Side-chain replacements in a minibinder against a carboxymuconolactone decarboxylase family protein

A surface that mixes nonpolar and charged groups sets a binder two tasks: it must shield the nonpolar patches from water, and it must supply partners for the polar groups it covers along the way. The target here, a bacterial protein of the carboxymuconolactone decarboxylase family, presents such a surface, mostly on helices, to a two-helix binder of 63 residues. All structures and binding effects described are computed, and none is measured.

Target sequence: MEQALAQLLRLRVAQINNCSYCLLVHHAAARTADIPPSKIETLTAWWETHLFTEEERAALAYAEALTRAADATVNSRIQEAHDRMATHFTEDEILEIAAVVINMNIWTRLKLAEGAMPTTAPPV

Starting binder: QRRFDEVISELVRVFTKSERALAVILRKIRTNPGISPADLEADLKAFLEFMAEAEEIDRRARQ

The predicted pose of the binder on its target:
């Protein structure tokens, strides 16, 4: 899987789950990846810009559906999100993307549970 | 700055490993509807070991 896409997905999951520690880590990771700053800055509203490719938009919608599983208005559309993914990605690629999203969901919840609240900003 | 960048790079590398291990598990479940826990034991162990490695990297960086 493309590393820039993986890092966009990790950062988006951190945003949705409101993990401030994960936000510091994964904003830094996005800056060191080959991700344009404008994509990082607009990621919380990715559907309101033309900056993301159709493949990236499909993956972001899939990540939203998987991450917001408890919200019935979002979860009820997960099959639609998967069908959209299938127009851009192979079944193996979809499994890889699902693994990125699920792994990051586990990680953000572990960090929230342990109380990993940052007290100092990372180096710029 | 170099130390922080190195920690981030290590975390991303370990995340790539845990993600691949999880993808293997997901693929096996999808392709083998009658799969047993024994069939997944090694893959689950690998996933958990990579998660533990990520936690150790994080713990060392916070010292």

Each variant is made from, and compared with, the baseline, meaning the best design so far. Replacements are always in the binder, and target residues are labelled as such.

1. D5A changes a residue with no steady target contact, and L22V shortens a leucine resting on target A99, I102 and N103. Assuming the binder acquires both, the complex is predicted to be far less stable. No reliable binding geometry emerges. Valine may reach the surface poorly, and it favors helices less than leucine does.

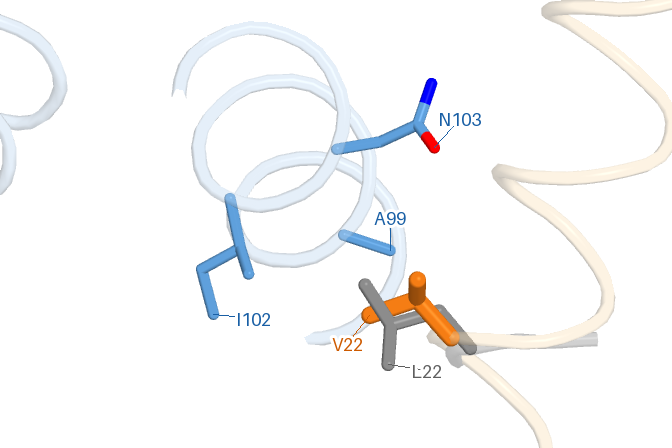
L22V beside target A99, I102 and N103, with the old side chain gray, the new one orange and target residues blue. Each close-up shows one of several predicted models, with close polar atoms joined by dashes; the text counts only contacts that most of the models share.

2. F15L, E19D and A23P alter the first helix, where F15 touches target R10, H26 and W107, E19 forms a salt bridge with target R10, and A23 meets target E96. Together they yield a far looser predicted binder, which cannot be placed with confidence. Proline probably disrupts the helix, and aspartate may be too short for the bridge.

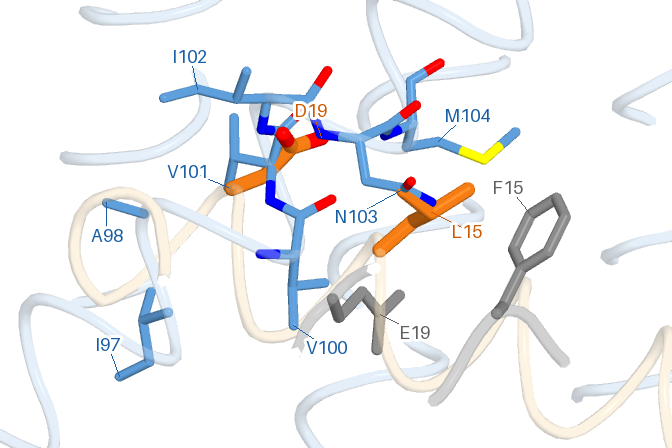
F15L and E19D, overlaid on the earlier pose, near target V100, N103 and M104.

3. F15M replaces the same ring, while R30A and E55R change the salt-bridge partners of target E91 and K111, respectively. The predicted result is a setback. M15 keeps only target H26, A30 loses contact, and R55 pairs with target E114 as binder R62 lets go of it. The lost bridges may outweigh the new one.

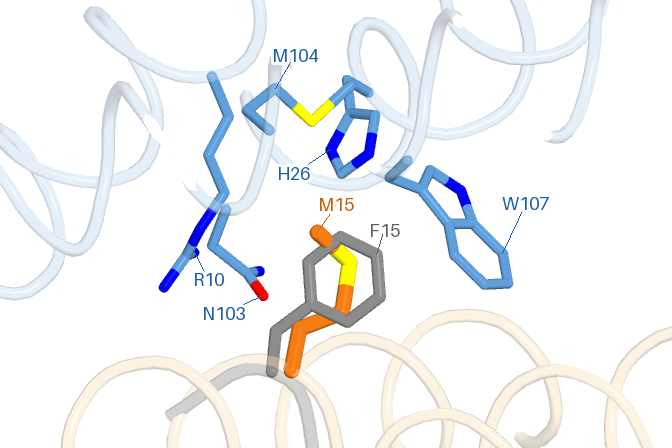
F15M among target R10, H26, N103, M104 and W107.

4. F4Y adds a hydroxyl to a ring lying against target A28, P122 and P123, and L26E replaces a leucine on target A99. With both, the complex is expected to be much less stable. No dependable pose is found. Burying a carboxylate against alanine is a plausible cost, although the tyrosine may contribute.

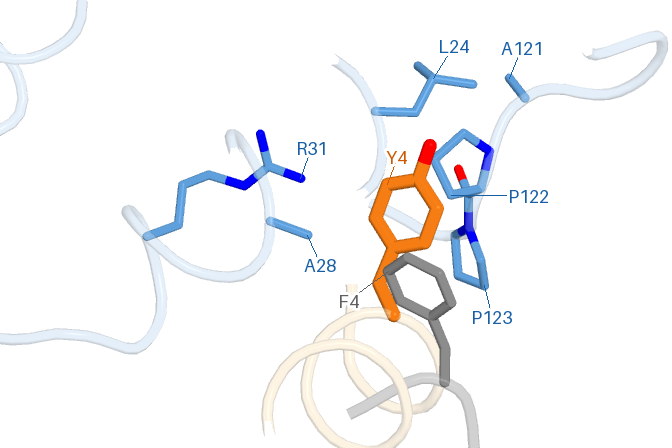
F4Y, overlaid on the earlier pose, near target L24, A28, P122 and P123.

5. S18A removes a hydroxyl bonded to target N103, and R27E reverses a charge paired with target D92. Applied to this binder, they yield far weaker predicted binding. The pose becomes uncertain, perhaps because glutamate faces an acidic patch while a hydrogen bond is also lost.

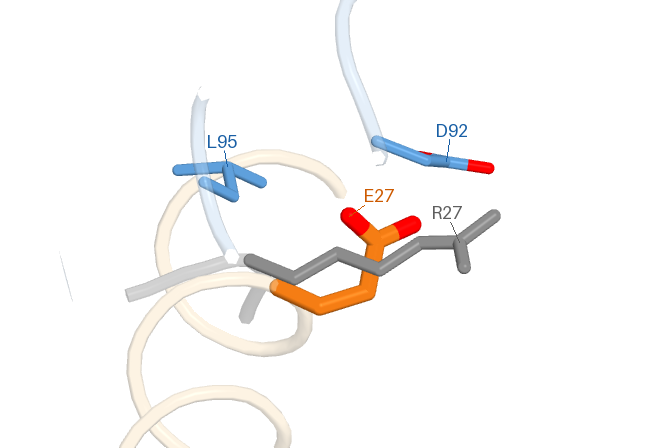
R27E beside target D92 and L95.

6. F15M again replaces the ring on target R10, H26 and W107, now with R27K at the bridge to target D92. The computed verdict is an improvement, and this variant becomes the baseline. K27 keeps the bridge, M15 touches target H26 and W107, and binder T16 gains a hydrogen bond to target R10. That bond also appears in variant 3, so preserving the charge pairs may be what separates the two.

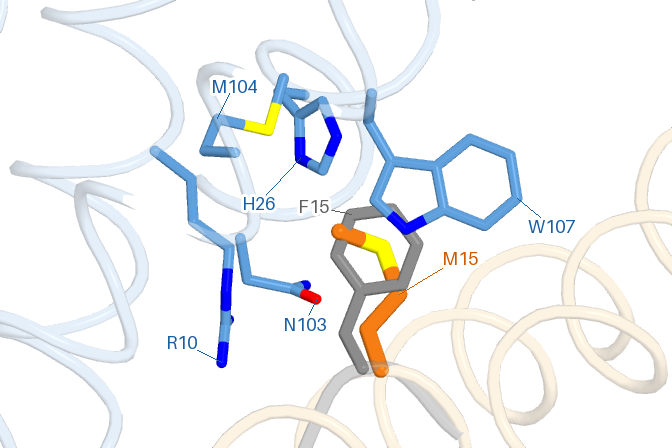
F15M with target R10, H26 and W107 nearby.

7. L22F enlarges a residue on target A99 and I102, A54L enlarges one on target W107, and R62Y replaces the partner of target E114. If the binder acquires all three, the modelled complex is far less stable. F22 and L54 keep their neighbors, while Y62 retains only target Y21. The missing bridge or crowding by phenylalanine could be responsible.

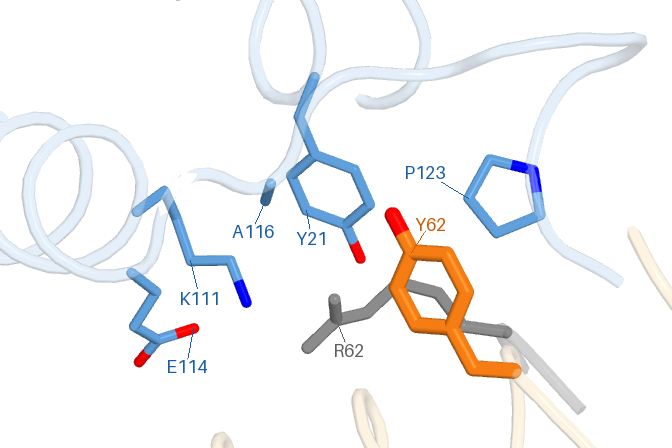
R62Y near target Y21, K111 and E114.

8. I8V trims a residue against target V25, A28 and A29, T31H changes one without steady contact, and A54I adds bulk at target W107. These yield a tighter predicted binder and are carried forward. V8 and I54 keep their partners, H31 hydrogen-bonds to target D92, and binder K27 moves its bridge to target E96. Fuller engagement of the acidic patch may explain the gain.

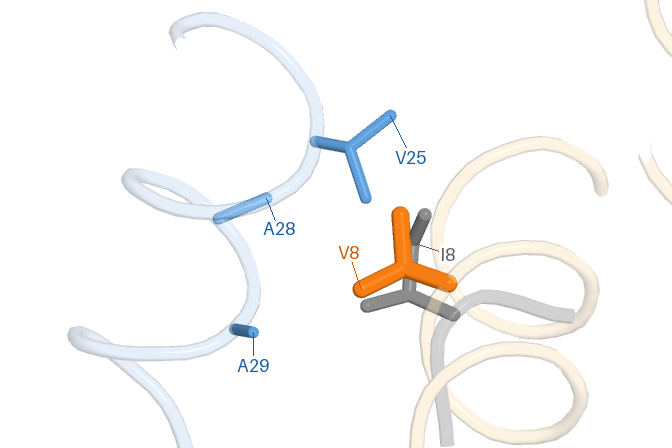
I8V against target V25, A28 and A29.

9. R20H alters a residue grazing target Q3, L26M the leucine on target A99, and R62K the arginine paired with target E114. In sum, the prediction is a setback. M26 extends to target A98 and I102, but K62 loses the bridge while remaining near target K111, probably leaving repulsion uncompensated.

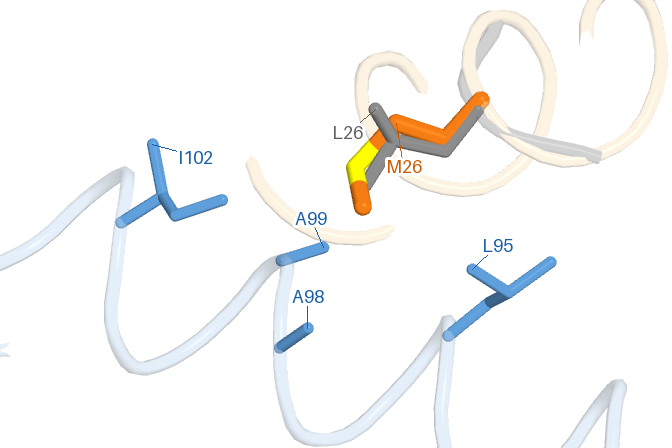
L26M beside target L95, A98, A99 and I102.

10. M15L changes the contact with target H26 and W107, A23H that with target E96, and I54L another with target W107. The set yields a much looser binder in the prediction. Although H23 bonds to target D92, L15 leaves target H26 and binder T16 loses target R10. Leucine may lack the reach needed at position 15, consistent with variant 2.

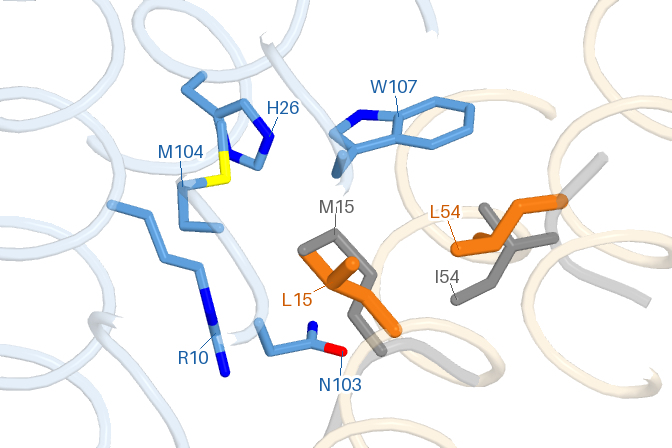
M15L and I54L around target R10, H26 and W107.

11. F4I replaces the ring on target A28 and P122, S18T the serine bonded to target N103, and R30Q the arginine paired with target E91. The predicted outcome is a large setback. I4 retains only target P122, and both polar interactions disappear. Side chains branched near the backbone may fit poorly at positions 4 and 18.

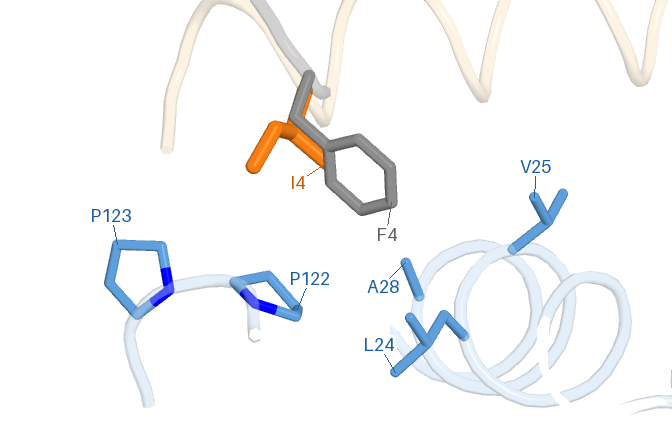
F4I near target V25, A28, P122 and P123.

12. F4M and S18T revisit the contacts with target A28, P122 and N103, while A23F enlarges the alanine on target E96. Given these replacements, the complex is expected to be far less stable. F23 spreads over target D92, L95 and E96, but M4 disengages, T18 only brushes target N103, and binder L22 and L26 lose contacts. The bulky ring may prop the helix away.

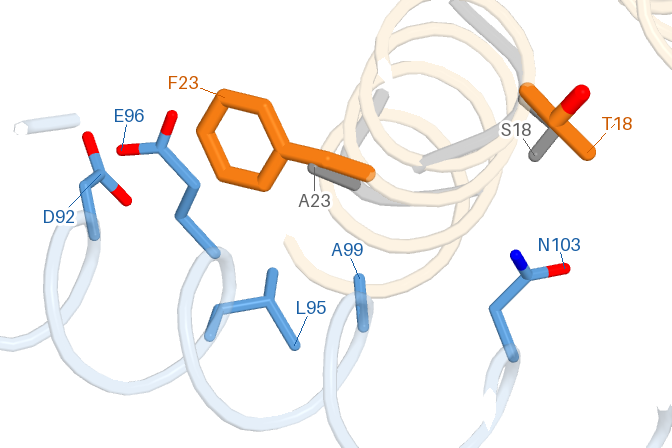
A23F and S18T with target D92, L95, E96 and N103.

13. S18E, A23R and E55W replace the partners of target N103, E96 and K111, respectively. Applied together, they yield a looser predicted binder. E18 bonds to target N103 and W107, R23 lies along target L95 and E96 without a salt bridge, and W55 meets target W107. These gains apparently fail to repay the lost bridge to target K111 and hydrogen bond to target R10.

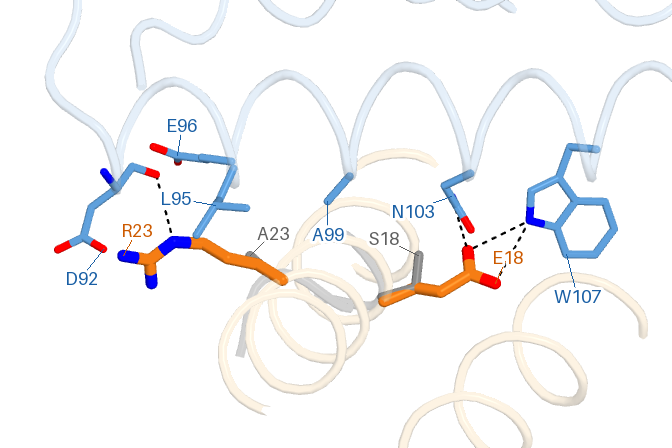
A23R and S18E with target L95, E96, N103 and W107.

14. Q1S changes a terminus without steady contact, F47W a ring that skims target N103 and I106, and I54L a residue on target W107. The computed result is an improvement, giving a new baseline. S1 touches target P123, L54 stays on target W107, and W47 rests on target I106 while hydrogen-bonding to target N103. Indole offers both a nonpolar face and a donor, which plausibly suits this spot, though its effect is not isolated.

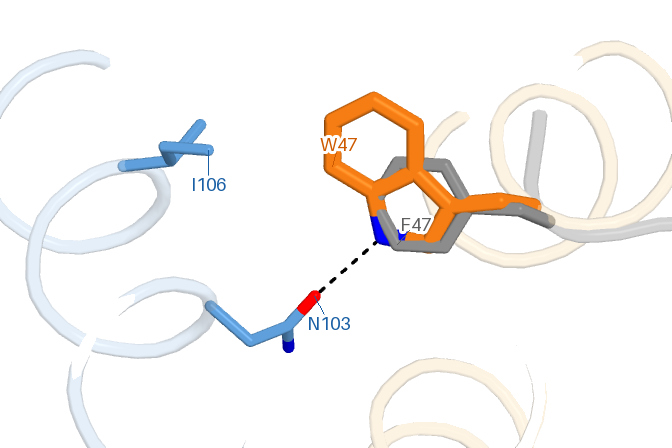
F47W beside target N103 and I106.

15. V12T alters a residue marginally touching target Q7, R10 and A29, R30A removes the partner of target E91, and E56A changes a residue off the interface. Assuming all three, the complex is predicted to be about as stable as before, and the baseline stands. The bridge to target E91 seems dispensable, or is offset by a new bond from binder T16 to target Q3.

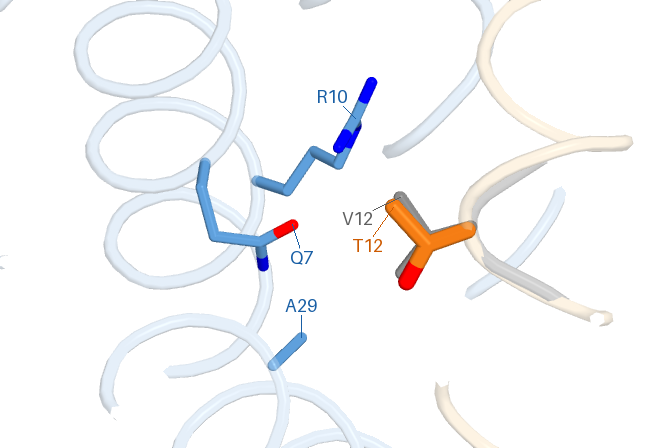
V12T near target Q7, R10 and A29.

16. V7L and L44V exchange nonpolar residues that make no lasting target contact. They yield a binder computed to be roughly equivalent to the baseline, which is retained. Neither new side chain engages the target, which probably explains the tolerance.

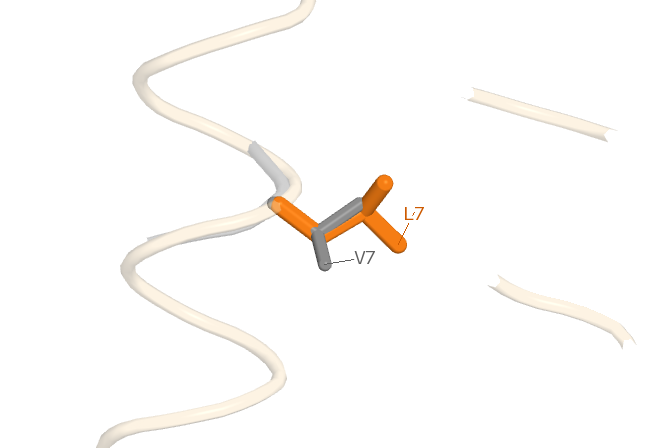
V7L, with no target residue close enough to draw.

17. R20S changes a residue now clear of the target, L54Q the leucine on target W107, and E55S the partner of target K111. Overall, a large setback is predicted. Q54 and S55 both touch target W107, but polar groups likely cover its ring less favorably, and serine cannot supply the salt bridge.

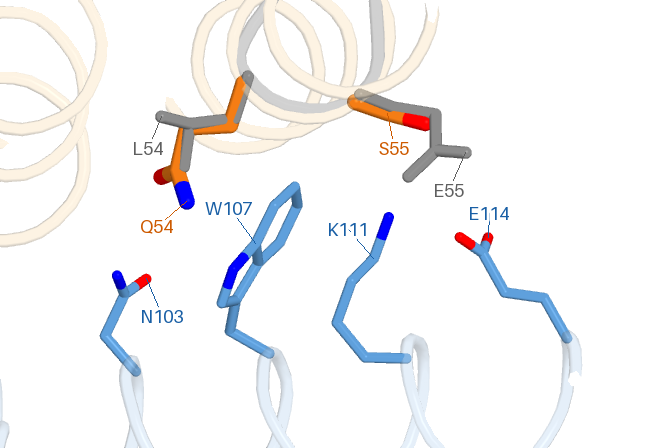
E55S and L54Q near target W107, K111 and E114.

18. M15D replaces the methionine on target H26, M104 and W107, L54A trims the cover on target W107, and R62G removes the partner of target E114. With these, the modelled complex is less stable. D15 makes only glancing contacts and G62 no steady ones, while A54 still meets target W107. Lost nonpolar burial and the missing bridge probably both count.

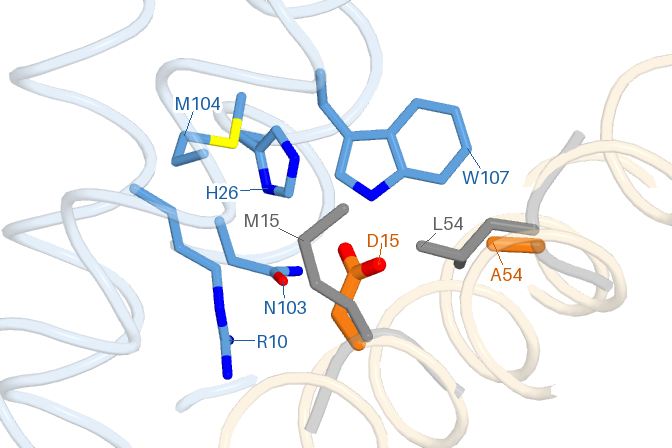
M15D and L54A around target H26, M104 and W107.

19. V8L enlarges the residue on target V25, A28 and A29, A23R enlarges the one on target E96, and L26V shortens the one on target A98 and A99. They yield a far looser predicted binder with no trustworthy pose. No contacts are available to explain this, though a poorer fit along the first helix is plausible.

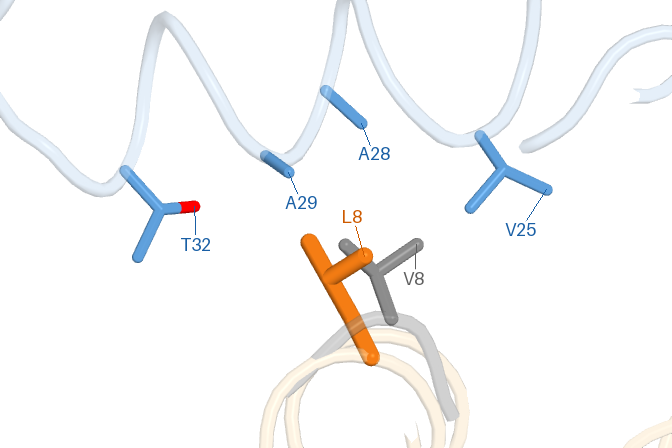
V8L near target V25, A28, A29 and T32.

The best design is variant 14, which carries Q1S, I8V, F15M, R27K, T31H, F47W and A54L relative to the start. It is predicted to bind far better than the starting binder, and its interface is modelled with confidence.

Final binder: SRRFDEVVSELVRVMTKSERALAVILKKIRHNPGISPADLEADLKAWLEFMAELEEIDRRARQ

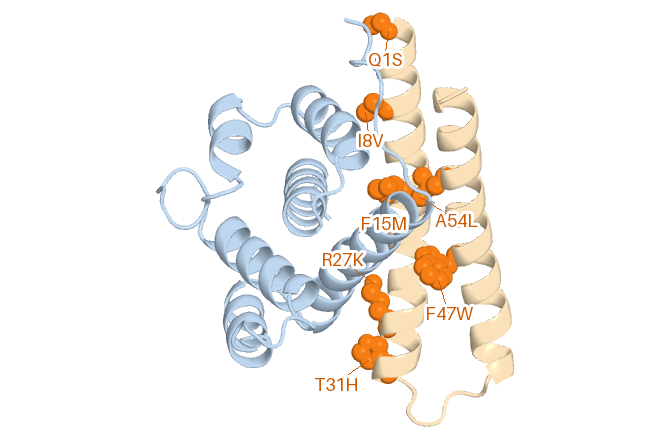
The final complex, with the target pale blue, the binder pale orange and side chains that differ from the start as orange spheres.

Because every variant combines replacements, the preferences of single positions remain inferences. The predictions favor a closely fitted nonpolar face on the binder's first helix: F4 on target A28 and P122, a compact V8 by target V25, a long M15 between target H26 and W107, and L22 and L26 around target A99. On the second helix they favor W47 against target N103 and I106, and an aliphatic residue at position 54 over target W107.

The favored polar groups complement their surroundings. Binder T16 and E19 engage target R10, S18 bonds to target N103, K27 and H31 meet target E96 and D92, E55 and D58 pair with target K111, and R62 pairs with target E114. Binder positions 7, 12, 30, 44 and 56 appear tolerant of the replacements tried. The predictions disfavor designs with proline or bulk in place of A23, acids at positions 15, 26 or 27, or replacements of E55 or R62, even when those designs gain contacts elsewhere.